Biochemist: How does a small helical protein grip a surface that mixes aromatic rings, prolines and arginines with a leucine-rich helix? That is the problem posed by this bacterial BcpO-related WXXGXW repeat protein.

The target sequence: MNPKRLHTALAGALLSLTLLSPAAEAARVVVKIGPPAARVEVRAGAPSPRHVWVGGYWRWDGRAHVWVAGGWQLPPRHRAVWVEGHWKKVRGGWTWVPGHWR

The starting binder, a 93-residue minibinder: MSREERYERRIERKLEVLRGILAEIRRLAERDPASPRLFALIARWEDLAIPLMDVVEDRPSEDPEFNRAADALLMAEYSEVVQIKMEARARRA

Modelled complex:
Amino acid sequence: MNPKRLHTALAGALLSLTLLSPAAEAARVVVKIGPPAARVEVRAGAPSPRHVWVGGYWRWDGRAHVWVAGGWQLPPRHRAVWVEGHWKKVRGGWTWVPGHWR
Amino acid sequence: MSREERYERRIERKLEVLRGILAEIRRLAERDPASPRLFALIARWEDLAIPLMDVVEDRPSEDPEFNRAADALLMAEYSEVVQIKMEARARRA
């Protein structure tokens, strides 16, 4: 077993995710206009029983909230669930908290 | 080299490839988010990552720290890729 190689590769990957992650940079953007109500979506049939529905959400494009449609995704493992992203009320407006697998 | 070490090394090499592709996905998503090339990179990332996630789930290493680290990395990267894909698709629509 070569744990040094695993730790080195994973450390590089985690550092890359942290330094280049859009979520870290997006957390500092505050939007003054709150999102509209989430749209109710009609789901096409799942491509397979393993697929999980990832719900749509409002994205701020710099001028307006634009709906990002939901879709079926394969989870990274059997028990993974998608935690939906959401707009969080903060000082000065709203900030986007991205969704993630748990 | 043992069988377990060969298995772990195969996983590590695939994780390194995925990291490289994701770095390019990030750069392109910032500069040209509606690009057909971005969708091609996302597809390539998924084609490599999804089978790897299945392999790691079905045949975990005997080293629990290796398993936890690999799982955490794949979970985080895929979470990011899913959102990039959804937003890229919305920008084309």

Structural biologist: The structures are modeled, and every effect on binding is an estimate, untested by experiment. Each candidate changes the binder and is compared with the incumbent, the best design so far.

Biochemist: Take Val82 to Arg and Met86 to Ser, in binder helix 3. The valine packs on target Gln73, Trp82 and Trp101, the methionine on target Val54, Tyr57 and Val68. Does predicted binding drop?

Structural biologist: Yes, steeply, and no reliable complex emerges. Arginine may crowd the tryptophans, while serine probably leaves a hydrophobic patch uncovered.

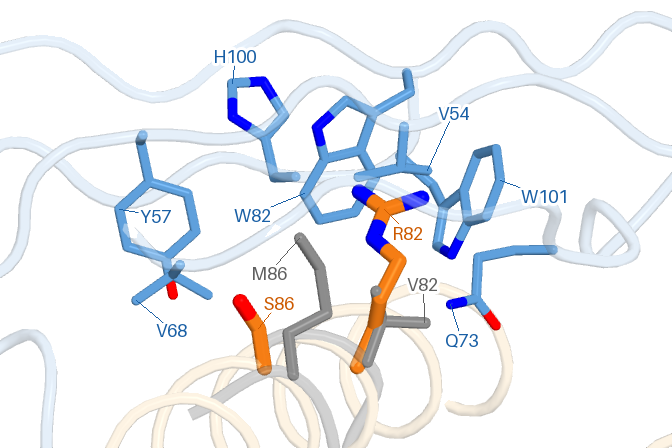
Val82 to Arg and Met86 to Ser, overlaid on the earlier pose near target Tyr57, Trp82 and Trp101, with old side chains gray, new ones orange and target residues blue. Each close-up shows one of several predicted models, with close polar atoms joined by dashes; the text follows the consensus of the predictions, so the two can differ.

Biochemist: Try Leu73 to Val and Val82 to Thr. The leucine meets target Leu10 and Ala13; the valine sits by the target's tryptophans. Which way does predicted affinity shift?

Structural biologist: Sharply upward, making this the incumbent. Thr82 keeps valine's packing partners and adds a hydrogen bond to target Trp101, plausibly because it offers a hydroxyl in the same shape. Val73 only grazes the target's leucines, while binder Glu12 and Phe66 gain contact with target His7. Neither change can claim sole credit.

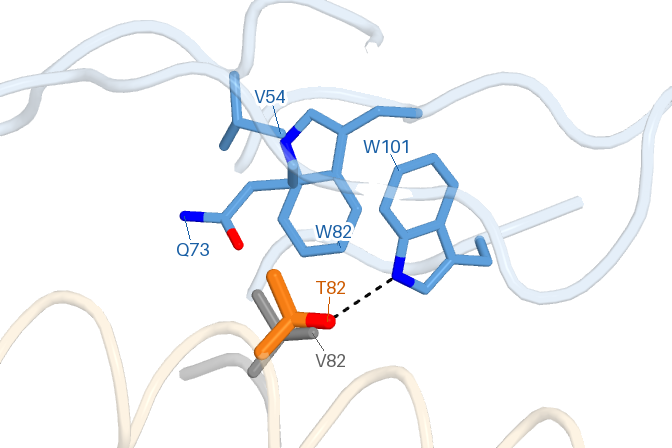
Val82 to Thr, beside target Gln73, Trp82 and Trp101.

Biochemist: Consider Glu65 to Trp, Ala69 to Leu and Arg91 to Gln. Respectively, they brush target Lys4, pack on Leu10 and sit near the like-charged Arg59. How does this stack up in the model?

Structural biologist: Roughly level, so the incumbent stays. Trp65 reaches target Pro3, Leu69 adds Leu14, and Gln91 removes the charge repulsion. These contacts may be too peripheral to matter.

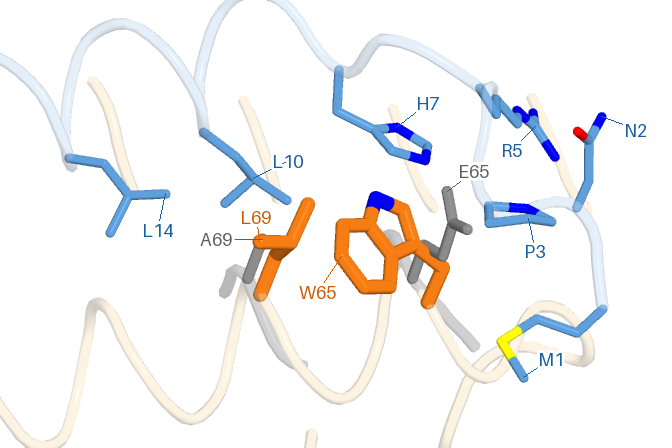
Ala69 to Leu and Glu65 to Trp, near target Pro3, Leu10 and Leu14.

Biochemist: Glu8 hydrogen-bonds to target His7; Glu87 does so to target Tyr57 and packs on Arg59 and Val68. Are Glu8 to Gly and Glu87 to Val a predicted improvement or a liability?

Structural biologist: Neither. Gly8 loses contact, and Val87 keeps only target Arg59 and Val68. Both hydrogen bonds seem dispensable, perhaps because water competes for them.

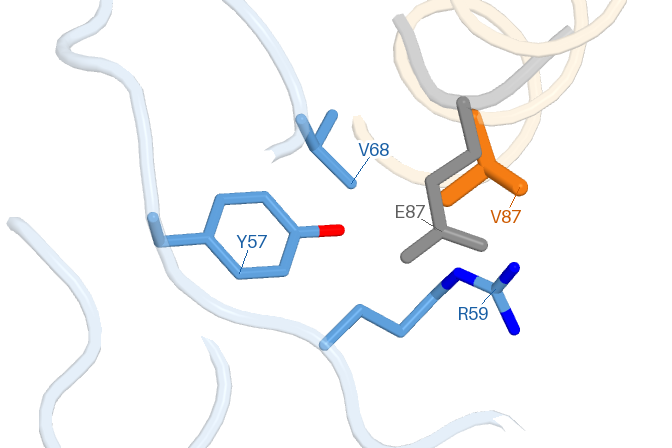
Glu87 to Val, with target Tyr57, Arg59 and Val68.

Biochemist: Now Met53 to Phe, against target Pro76, and Glu87 to Lys, giving up the bond to target Tyr57. Is modeled affinity enhanced?

Structural biologist: No, comparable. Phe53 still covers the proline, and Lys87 touches only target Arg59. Tolerance of a charge reversal suggests that position 87 contributes little.

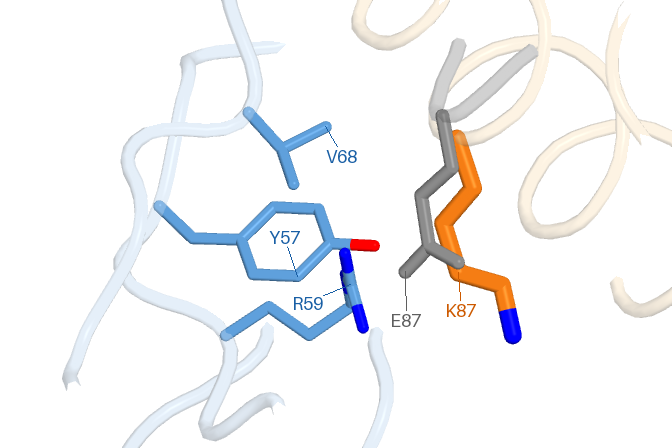
Glu87 to Lys, near target Tyr57, Arg59 and Val68.

Biochemist: Ala76 touches target Leu17. Tyr78 hydrogen-bonds to the target's Leu74 backbone and packs on Pro75, Pro76 and Trp101. With Ala76 to Gln and Tyr78 to Phe, does computed binding fall?

Structural biologist: No, it holds steady. Gln76 keeps target Leu17, and Phe78 retains only Pro76, while binder Glu57 gains a salt bridge to target Arg77. The hydroxyl looks optional, though that bridge could compensate.

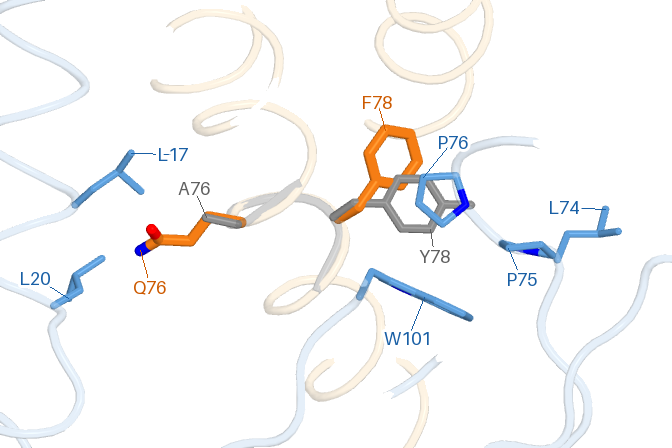
Tyr78 to Phe and Ala76 to Gln, with target Leu17, Leu74, Pro76 and Trp101.

Biochemist: Combine Tyr78 to Phe with Met53 to Tyr, both at target Pro76, and Gln83 to Met. The glutamine packs on target Trp82 and Pro98 and bonds to the Gly99 backbone. Which direction does affinity take?

Structural biologist: Neither; it is predicted unchanged. Tyr53 adds a hydrogen bond to target Arg77, Phe78 again loses its own, and Met83 trades its backbone bond for packing on target Tyr57 alongside Trp82. Gains and losses may cancel.

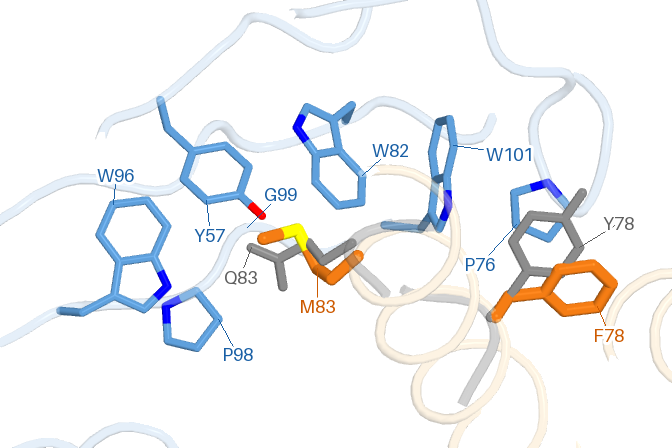
Gln83 to Met and Tyr78 to Phe, among target Tyr57, Pro76, Trp82 and Trp101.

Biochemist: Glu12 bonds to target His7 and packs on Ala9; Ala90 touches target Val68. How do Glu12 to Val and Ala90 to Met compare with the incumbent?

Structural biologist: About even in predicted binding. Val12 only skims target Ala9, while Met90 extends to Val66. Helix 1's hold on the histidine appears expendable.

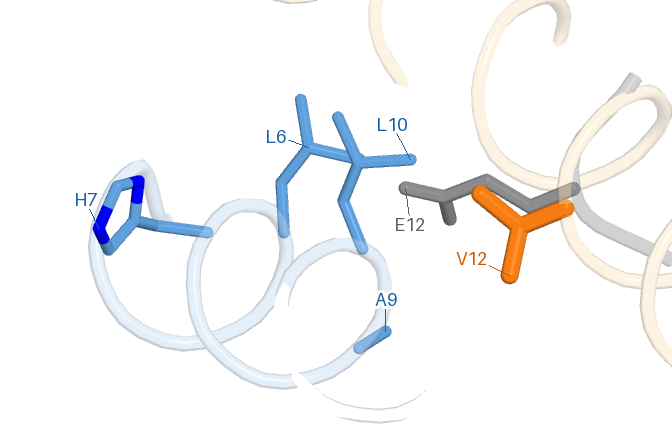
Glu12 to Val, near target His7 and Ala9.

Biochemist: Take Ala69 to Leu, Ser79 to Ile and Arg89 to Thr. The alanine meets target Leu10, the serine packs on His100 and bonds to the Trp101 backbone, and the arginine grazes Gln73. Improvement or liability?

Structural biologist: A severe predicted liability, leaving no dependable binding geometry. Leu69 is tolerated in an earlier candidate and Arg89 contributes little contact, so I suspect Ile79, too bulky for a close approach to the target's backbone.

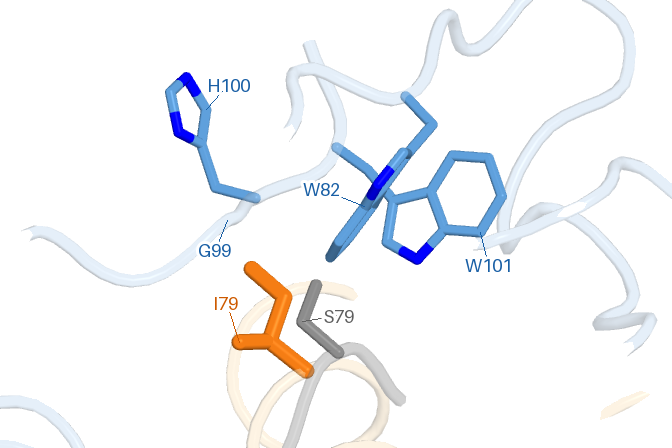
Ser79 to Ile, beside target His100 and Trp101.

Biochemist: What about Glu8 to Phe, at target His7, with Ala76 to Glu, at target Leu17? Is expected affinity enhanced?

Structural biologist: No, similar. Phe8 packs on the histidine, which binder Glu12 releases, and Glu76 merely brushes target Thr18. This helical part of the target seems undemanding.

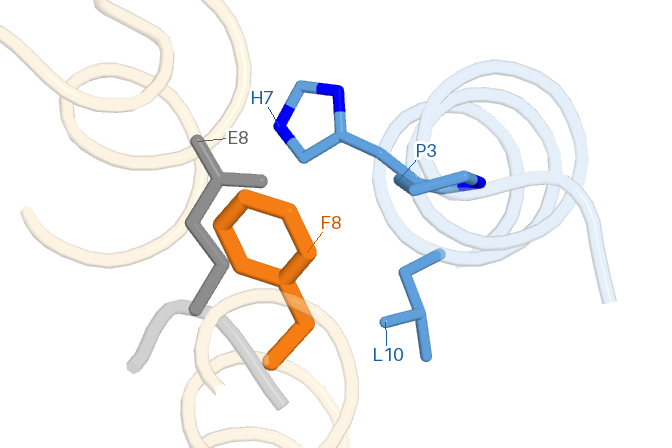
Glu8 to Phe, near target Pro3, His7 and Leu10.

Biochemist: Leu15 and Arg89 lightly touch target Leu10 and Gln73, respectively. Does modeled binding drop with Leu15 to Ile and Arg89 to Lys?

Structural biologist: No, it holds. Ile15 settles onto the target leucine, and Lys89 has no lasting contact. Both changes preserve the side chain's character, which probably explains it.

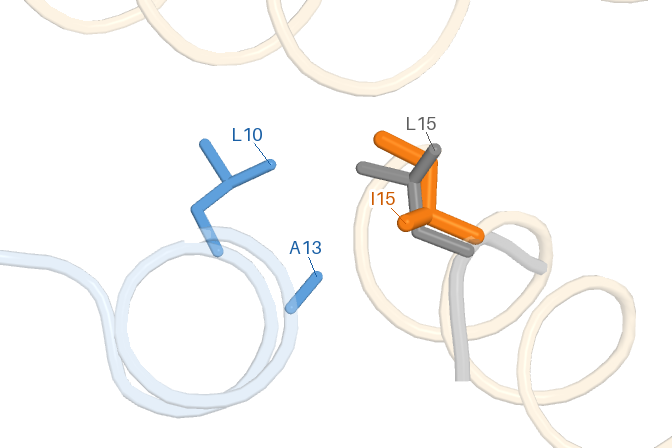
Leu15 to Ile, with target Leu10 and Ala13.

Biochemist: Try Glu16 to Ser, Ser79 to Lys and Ala90 to Gly. They contact, respectively, target Ala9, the His100–Trp101 stretch and Val68. Where does predicted affinity go?

Structural biologist: Far downward, and the complex cannot be placed with confidence. Lysine may not fit where serine meets the backbone, although glycine could also weaken helix 3.

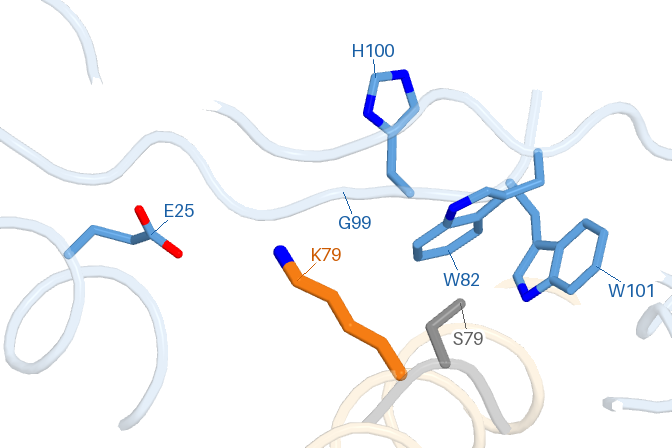
Ser79 to Lys, near target Trp82, His100 and Trp101.

Biochemist: Consider Asp63 to Glu, Ser79 to Thr and Met86 to Glu. The loop aspartate grazes target His7, the serine bonds to Trp101, and the methionine covers Val54, Tyr57 and Val68. How does this stack up?

Structural biologist: Well behind in the prediction, with no trustworthy pose. A carboxylate on that hydrophobic patch should be costly. Even threonine's extra methyl may crowd position 79, but the effects cannot be separated.

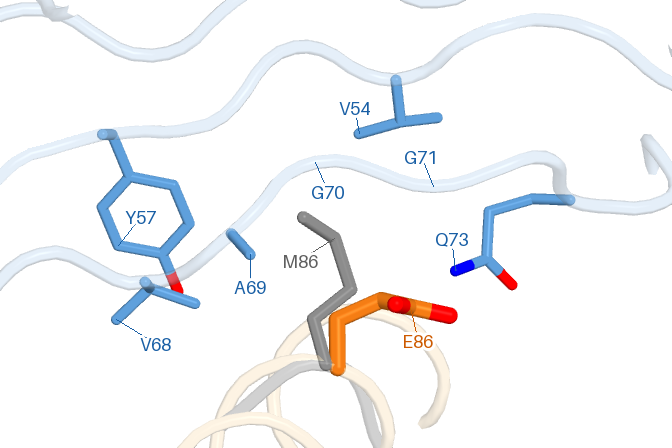
Met86 to Glu, overlaid on the earlier pose near target Val54, Tyr57 and Val68.

Biochemist: Now Glu12 to Ala, Glu57 to Thr and Met75 to Tyr. Glu12 bonds to target His7, Glu57 brushes Arg77, and Met75 packs on Pro76, Arg77, Trp101 and Arg102. Help or harm?

Structural biologist: Neutral, by the model. Ala12 loses the histidine, Thr57 hydrogen-bonds to target Arg77, and Tyr75 keeps methionine's partners while adding target Ala80. That surface apparently accepts either large side chain.

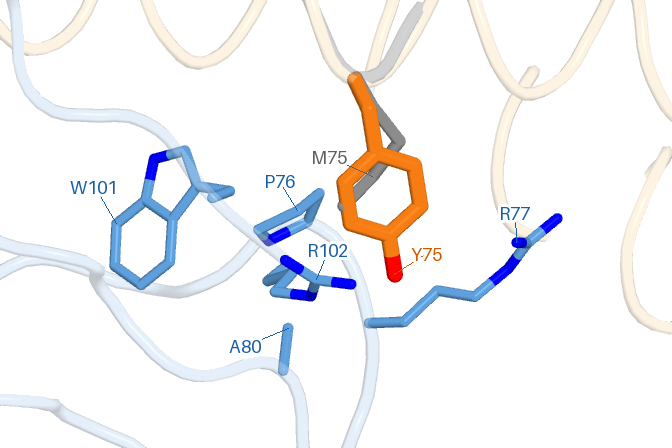
Met75 to Tyr, against target Pro76, Arg77, Trp101 and Arg102.

Biochemist: Glu5 has no stable partner, and Glu12 contacts target His7 and Ala9. Do Glu5 to Arg and Glu12 to Gln enhance computed affinity?

Structural biologist: No, it is comparable. Neither new residue holds the target, again suggesting that this end of helix 1 carries little load.

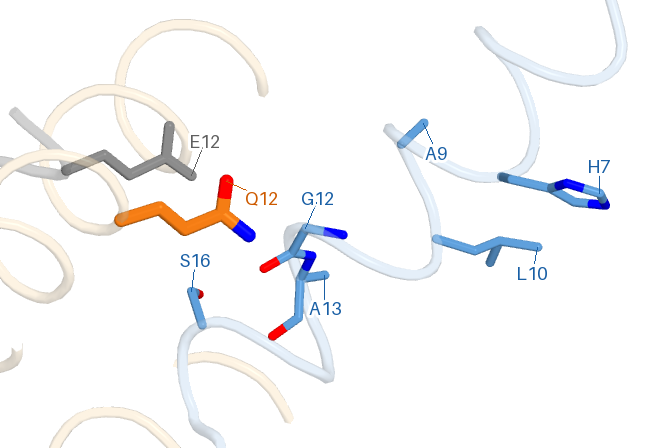
Glu12 to Gln, near target His7 and Ala9.

Biochemist: Take Glu8 to Tyr, Glu65 to Gln and Ser79 to Pro. Glu8 bonds to target His7, Glu65 skims Lys4, and Ser79 bonds to the Trp101 backbone. Does predicted binding drop?

Structural biologist: Yes, drastically, with no credible complex. Positions 8 and 65 accept other replacements, so proline is the likely cause: it removes the hydroxyl and can kink helix 3.

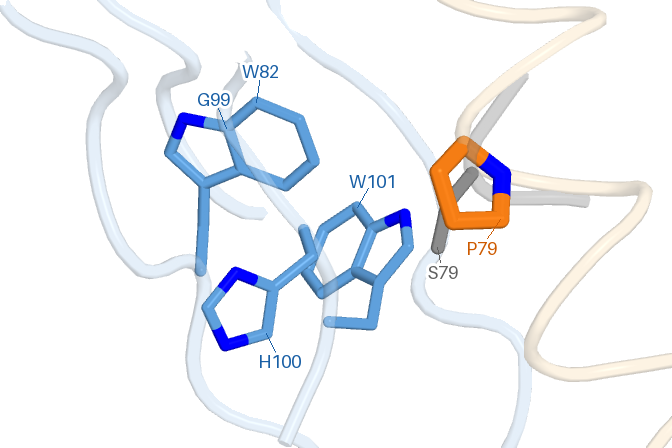
Ser79 to Pro, beside target Gly99, His100 and Trp101.

Biochemist: Try Ile50 to Arg, Ala76 to Arg and Gln83 to Met. Ile50 has no consistent contact in the incumbent, Ala76 touches target Leu17, and Gln83 meets target Trp82, Pro98 and Gly99. Which way does affinity move?

Structural biologist: Upward, in the prediction, and this becomes the incumbent. Binder Arg50 packs on target Leu74 and Arg76 on Leu17, presumably through their long hydrocarbon stems. Met83 lies against target Tyr57 and Trp82. It also appears in a level candidate, so the gain belongs to the combination.

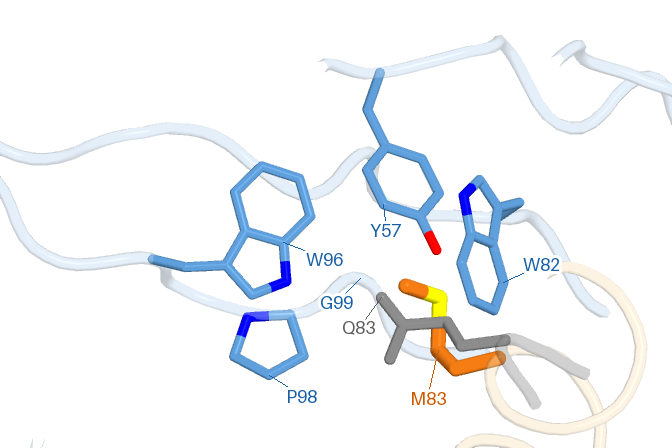
Gln83 to Met, among target Tyr57, Trp82, Pro98 and Gly99.

Biochemist: Consider Asp63 to Glu, Ala69 to Phe and Tyr78 to Gly. Asp63 now lacks a steady partner, Ala69 packs on target Leu10, and Tyr78 engages Leu74, Pro75, Pro76 and Trp101. How does this compare?

Structural biologist: Behind the incumbent in predicted binding. Glu63 stays unengaged, Phe69 only grazes target Ala9 and Ala13, and Gly78 scarcely reaches Pro76 and Trp101. Since phenylalanine is tolerated at 78, losing the ring is a plausible cause, though Phe69 may contribute.

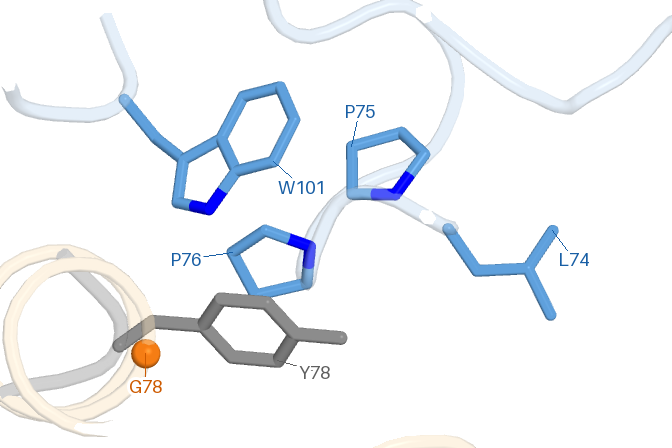
Tyr78 to Gly, with target Leu74, Pro75, Pro76 and Trp101.

Biochemist: Which design comes out best overall?

Structural biologist: The one carrying Leu73 to Val, Val82 to Thr, Ile50 to Arg, Ala76 to Arg and Gln83 to Met. It is predicted to bind far better than the start, with a confidently modeled interface.

Its sequence: MSREERYERRIERKLEVLRGILAEIRRLAERDPASPRLFALIARWEDLARPLMDVVEDRPSEDPEFNRAADAVLMREYSEVTMIKMEARARRA

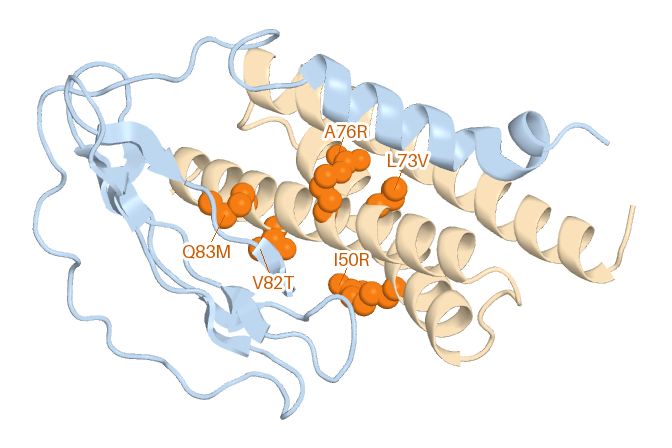
The final complex, with the target pale blue, the binder pale orange and side chains that differ from the start as orange spheres.

Biochemist: What does this target want from a binder?

Structural biologist: The predictions favor an intact helix 3 laid across the target's aromatic strands and proline-rich loop. On the binder, that means a large side chain at 75, an aromatic ring at 78, serine at 79 against the target's Trp101 backbone, and compact threonine at 82 to hydrogen-bond with that tryptophan. Methionine at 86 covers target Val54, Tyr57 and Val68. Val73, Met83 and the arginines at 50 and 76 are favored as parts of their combinations, while binder positions 8, 12 and 87 are permissive.

The predictions argue against replacing Ser79, putting a small polar or charged residue at 86, enlarging 82 to arginine, or stripping the ring from 78. Each warning comes from candidates with several changes, so it remains an inference, most consistently supported at 79.